# Editing an antibody Fv against a Bacillaceae acylphosphatase

The target, acylphosphatase: MKSIHAIVFGVVQGVGFRNFVQKTAEKNHLYGWVRNRKDGTVEIAAEGEKTSIEQFVQTVKTGSAFSHVERVEIEDDADIQHDRQFSIRG

The starting Fv: VH: QVQLVQSGAEVKKPGSSVKVSCKASGYTFTDHAMEWVRQAPGQGLEWMGIIEVFIDKRDYNQRFKGRVTITADESTSTAYMELSSLRSEDTAVYYCAREATPITKELDLWGQGTLVTVSS VL: DIVMTQTPLSLSVTPGQPASISCRSSQSLERRDGYILLHWYLQKPGQSPQLLIYEASNRASGVPDRFSGSGSGTDFTLKISRVEAEDVGVYYCMQSYLSPRTFGQGTKLEIK

Nothing here was tested at the bench: all structures and effects on binding were computed. HC and LC mark the binder's heavy and light chains, and residues without either label belong to the target. Numbering runs sequentially along each chain and follows no antibody scheme.

The site centred on a loop from Gly63 to Ser67, which included Ala65 and Phe66. In the starting model, CDR-H2 covered Phe66 and reached Val15 and a helix bearing Phe20, Lys23 and Thr24, while HC Asp31 paired with Lys27. CDR-H3 lay along Thr62 to Ala65, and CDR-L1 met the strand carrying His68 and Glu70. Each round edited the best design so far, called the parent.

## Round 1: HC E52D/D59L and LC R31W

The predicted effect of HC E52D/D59L with LC R31W was strongly negative. In the parent, HC Glu52 lay against Ser64, Ala65 and Phe66 and hydrogen-bonded to the Ala65 backbone. HC Asp59 touched Phe66, and LC Arg31 hydrogen-bonded to His68. The shorter aspartate may have fallen short of the loop backbone, but the variant could not be placed reliably, and no single edit could be blamed.

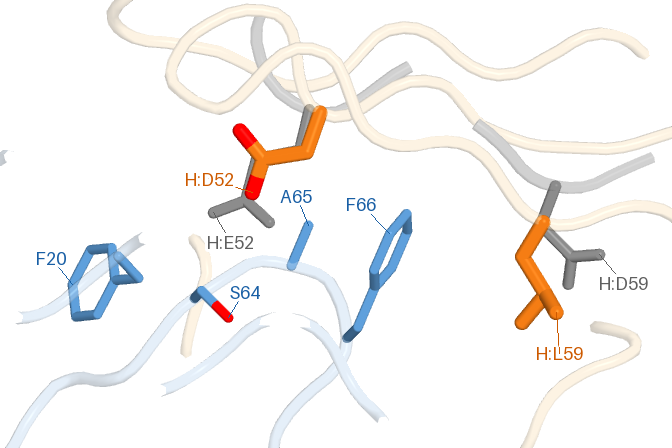
HC E52D/D59L beside Phe20, Ser64, Ala65 and Phe66, with old side chains gray, new ones orange and target residues blue. These views use one predicted model apiece and draw its polar contacts as dashes; a bond that most other predictions lack is treated as absent in the text.

## Round 2: HC P102Q

HC P102Q gave a poorer predicted binder. The proline had rested on Thr62, Gly63 and Ser64. Glutamine hydrogen-bonded to the Gly63 backbone and touched Ser64 and Ala65, but left Thr62. The new bond perhaps failed to repay the loss of a compact ring that restrained CDR-H3.

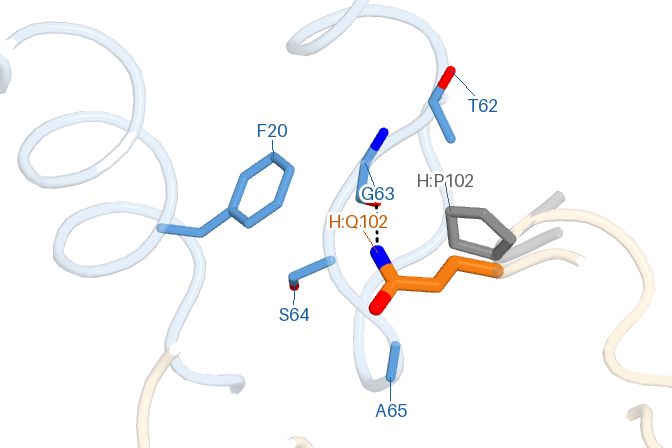
HC P102Q with Phe20 and the stretch from Thr62 to Ala65.

## Round 3: HC F54L/I103W and LC R32K

Combining HC F54L/I103W with LC R32K was expected to hurt badly. HC Phe54 had nestled against Phe20, Lys23 and Thr24, HC Ile103 had touched Thr62, and LC Arg32 had formed a salt bridge with Glu70. Leucine offers the helix less surface, and tryptophan needs more room than isoleucine. With no trustworthy model of the new complex, both explanations remained guesses.

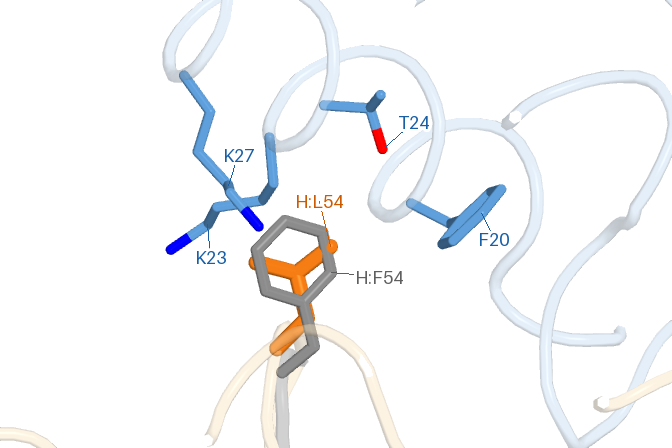
HC F54L facing Phe20, Lys23, Thr24 and Lys27.

## Round 4: LC L37F

With LC L37F, the design was more likely to bind, by the model, and it became the parent. Leucine had made no lasting contact, whereas phenylalanine reached His68. HC Lys105 also gained contact with His68 and a hydrogen bond to the Ser64 backbone, although the salt bridge from LC Arg32 to Glu70 was lost. Aromatic rings pack well against histidine, which plausibly explained the gain.

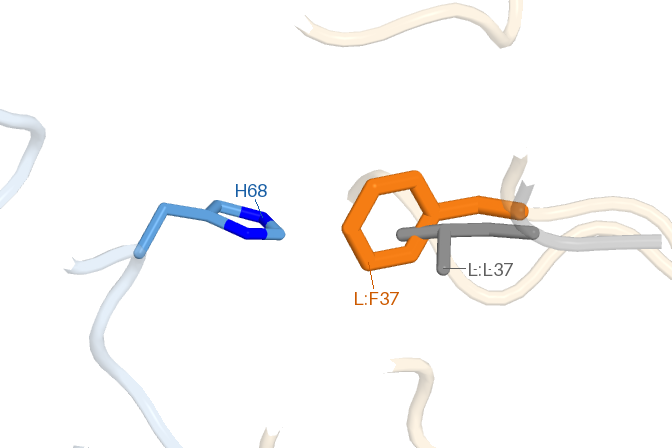
LC L37F next to His68.

## Round 5: HC K57V

HC K57V had a negative predicted effect. Lysine had spanned Val15 and Phe66, while valine kept only Phe66. A new contact between HC Glu99 and Ala65 did not make up the difference. Lysine's long hydrocarbon stem can serve as a packing surface, and valine was probably too short to replace it.

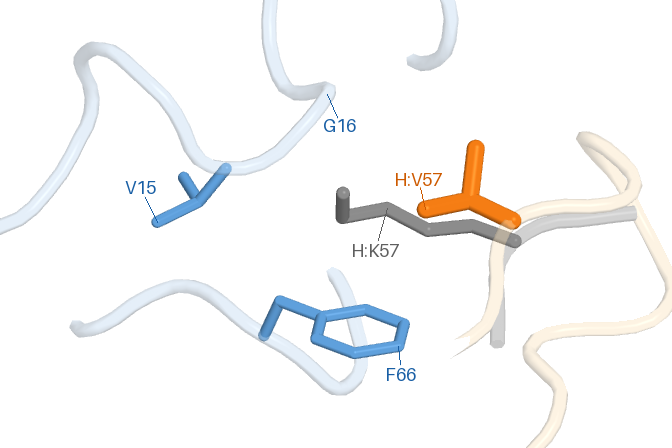
HC K57V with Val15, Gly16 and Phe66.

## Round 6: HC F54D/I103G and LC Y97W

A far poorer predicted binder came from HC F54D/I103G with LC Y97W. The edits removed the ring facing the Phe20 helix and the side chain touching Thr62. They also enlarged LC Tyr97, which had lain against His68 and hydrogen-bonded to it through its own backbone. Burying a carboxylate beside Phe20 could be costly, but the variant's placement was too uncertain to show new contacts or separate the causes.

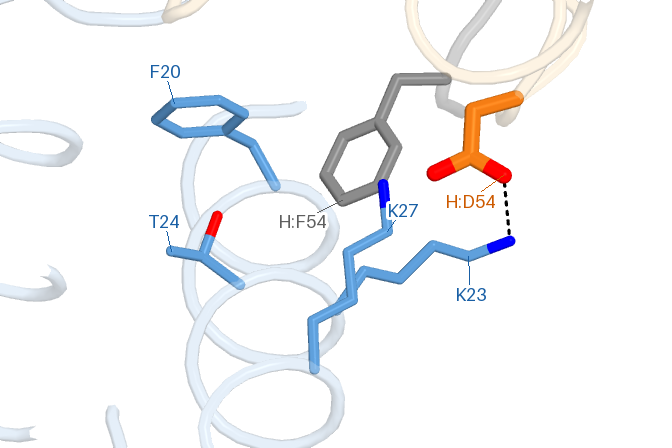
HC F54D opposite Phe20, Lys23, Thr24 and Lys27.

## Round 7: HC T101L

The predicted effect of HC T101L was about neutral, so the parent stayed. Threonine had only grazed Thr62, and leucine found no stable partner. HC Pro102 lost Gly63 and Ser64, while HC Lys105 shifted its packing from His68 to Ala65. Extra hydrophobic bulk seemed of little use where it did not meet the target.

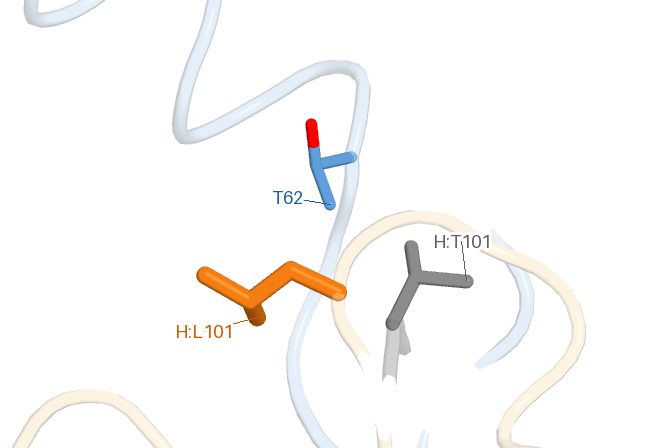
HC T101L near Thr62.

## Round 8: HC I103K and LC R32S/L98D

Together, HC I103K and LC R32S/L98D were expected to help, and all were carried forward. LC Ser32 hydrogen-bonded to Glu70, which the parent's arginine had hardly reached. HC Lys103 traded isoleucine's packing on Thr62 for glancing contacts with Lys61, Thr62 and His68. Neither residue at LC position 98 engaged the target steadily.

Elsewhere, LC Asp33 replaced LC Arg31 as a hydrogen-bond partner of His68, HC Lys105 left His68, and HC Ile55 met Lys23. A better polar fit along the strand was a reasonable reading, though no edit was tested alone.

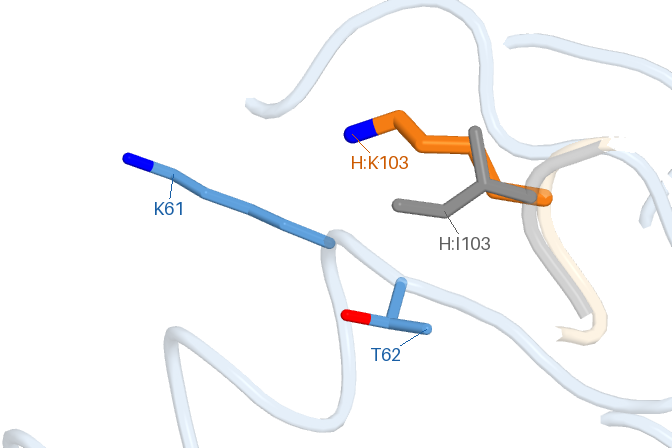
HC I103K beside Lys61 and Thr62.

## Round 9: LC F37L

The reversion LC F37L made binding much less likely, by the model. Leucine again failed to reach His68, and HC Lys105 lost its bond to the Ser64 backbone, mirroring round 4. LC Arg31 regained its hydrogen bond to His68 without rescuing the design. Swaps in both directions now supported a ring at this position.

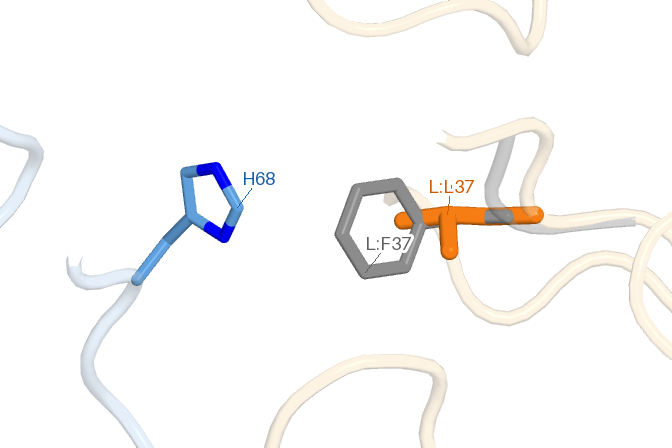
LC F37L next to His68.

## Round 10: HC K57V

Repeated on the newer parent, HC K57V was expected to hurt greatly. Here lysine had touched Gly16 as well as Val15 and Phe66, and valine again retained only Phe66. HC Glu52 also lost Ser64, and HC Ile55 lost Lys23, suggesting that the long side chain helped seat the rest of CDR-H2.

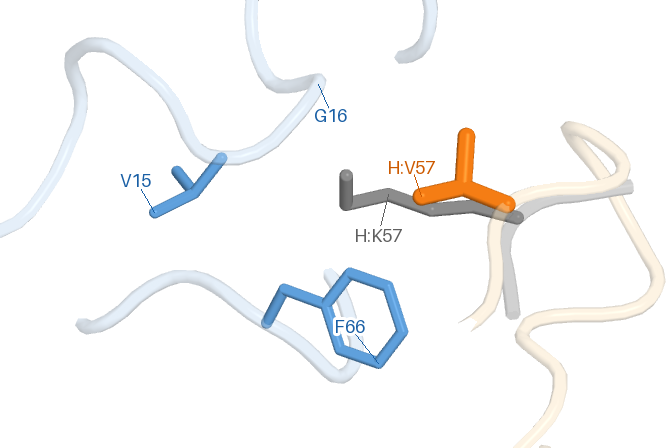
HC K57V alongside Val15, Gly16 and Phe66.

## Round 11: HC K57A and LC L29M/D33N

For HC K57A with LC L29M/D33N, the predicted effect was large and negative. Alanine, like valine, kept Phe66 but gave up Val15 and Gly16. LC Asn33 stayed against Glu70 but exchanged aspartate's hydrogen bond to His68 for one to the Val69 backbone, and LC Tyr35 lost His68. LC position 29 had no persistent contact before or after. The earlier rounds made the missing lysine the leading suspect, although this combination could not prove it.

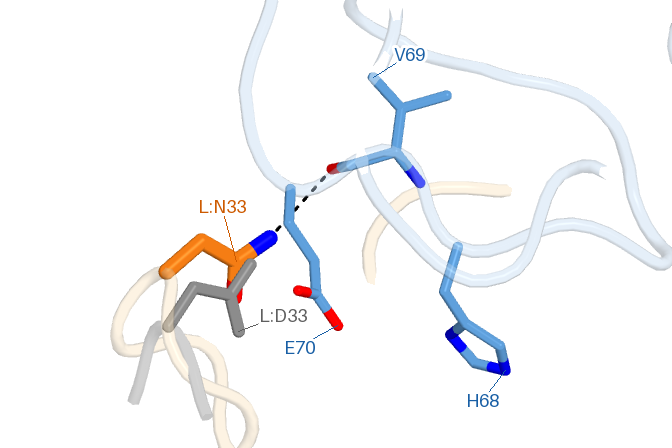
LC D33N with His68, Val69 and Glu70.

## Round 12: HC E99M

HC E99M produced a better predicted binder, which became the parent. Glutamate had merely brushed Ala65, whereas methionine settled against it. A flexible nonpolar chain suits alanine's methyl group, and it may also have avoided the cost of partly burying a charge. The gain came even though HC Ile55 left Lys23 and HC Lys105 lost its bond to the Ser64 backbone.

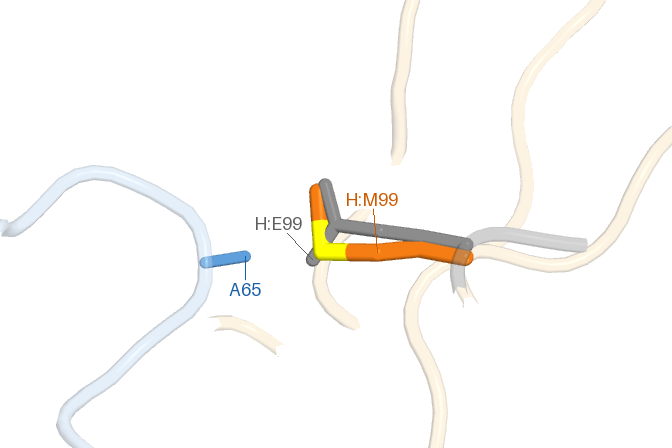
HC E99M beside Ala65.

## Round 13: HC K103R and LC R31S/D33N

HC K103R with LC R31S/D33N was expected neither to help nor to hurt, and was not kept. In this parent, HC Lys103 hydrogen-bonded to the backbones of Lys61 and Val69 and leaned on Thr62; arginine only skimmed Thr62. Both edited LC residues lost His68, though LC Asn33 bonded to the Glu70 backbone. New contacts from HC Lys105 and LC Tyr97 to His68 may have offset the losses.

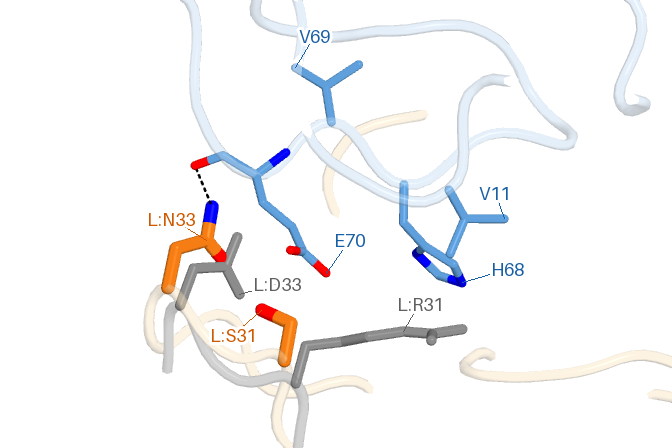
LC R31S/D33N with Val11, His68, Val69 and Glu70.

## Round 14: LC D33Y

LC D33Y left the design about as likely to bind, by the model, and aspartate stayed. Tyrosine preserved the hydrogen bond to His68 and the contact with Glu70. Packing on His68 was lost here and at LC Tyr35, while HC Lys105 gained it and LC Arg31 added a hydrogen bond. The histidine appeared to accept several arrangements of partners.

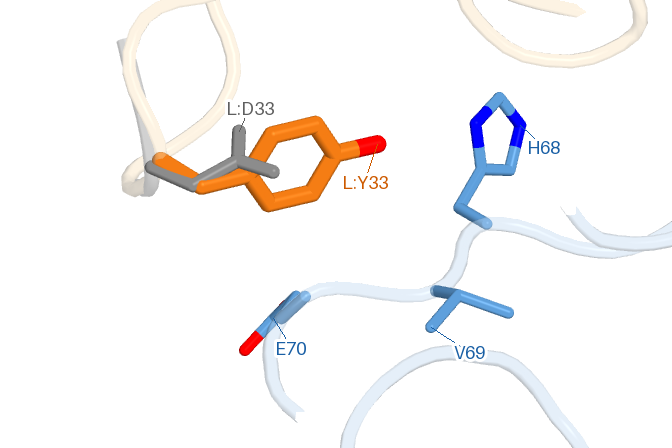
LC D33Y facing His68, Val69 and Glu70.

## Round 15: LC F37W

LC F37W gave a comparable predicted binder and did not replace the parent. Tryptophan lay against His68 as phenylalanine had, while LC Ser32 lost its hydrogen bond to Glu70. Either aromatic side chain seemed adequate, with no net return on the larger one.

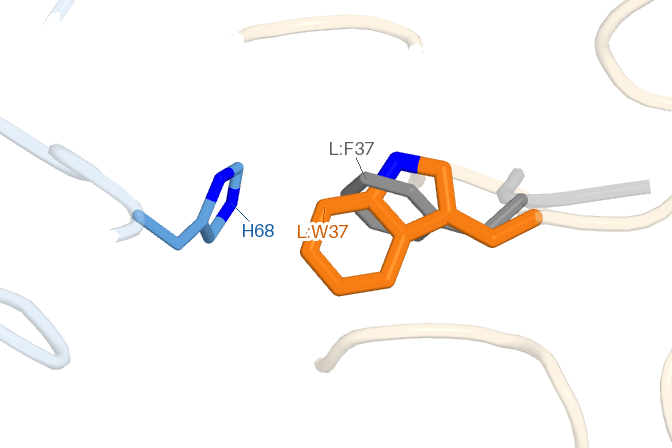
LC F37W next to His68.

## The final design

The best design overall came from round 12: VH: QVQLVQSGAEVKKPGSSVKVSCKASGYTFTDHAMEWVRQAPGQGLEWMGIIEVFIDKRDYNQRFKGRVTITADESTSTAYMELSSLRSEDTAVYYCARMATPKTKELDLWGQGTLVTVSS VL: DIVMTQTPLSLSVTPGQPASISCRSSQSLERSDGYIFLHWYLQKPGQSPQLLIYEASNRASGVPDRFSGSGSGTDFTLKISRVEAEDVGVYYCMQSYDSPRTFGQGTKLEIK

It carried HC E99M/I103K and LC R32S/L37F/L98D. It was a far better predicted binder than the start, and its interface was modelled with confidence.

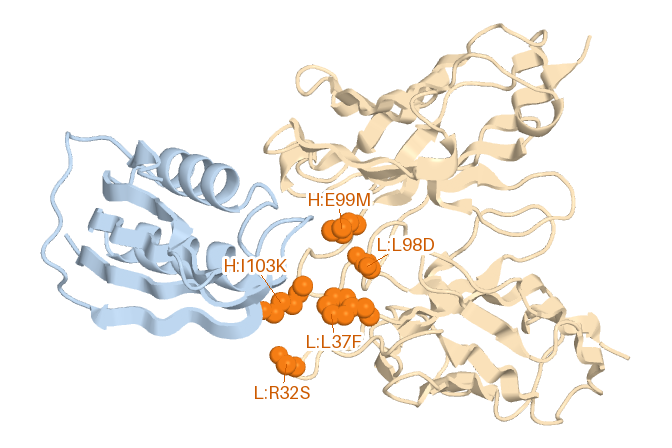
The whole final complex, with the target pale blue, the binder pale orange and side chains that differ from the start as orange spheres.

## What this target wants from a binder

The predictions most clearly favored three features, each supported by single edits: an aromatic ring at LC 37 against His68, a long side chain such as lysine at HC 57 spanning Val15 and Phe66, and nonpolar methionine over glutamate at HC 99 beside Ala65. They also preferred proline to glutamine at HC 102, along Thr62 to Ala65.

Other support was less direct. HC Glu52 at the Ala65 backbone and HC Phe54 on the Phe20 helix looked worth keeping, but were changed only in combinations. Likewise, HC Lys103 and LC Ser32, which donated hydrogen bonds to the target backbone and Glu70 respectively, arrived as part of a group. LC 31, LC 33 and HC 101 tolerated some variation.

The predictions argued against shortening HC 57, removing the ring at LC 37, or replacing HC Glu52 or HC Phe54 together with other contact residues. Added bulk or a new hydrogen bond did not by itself improve predicted binding.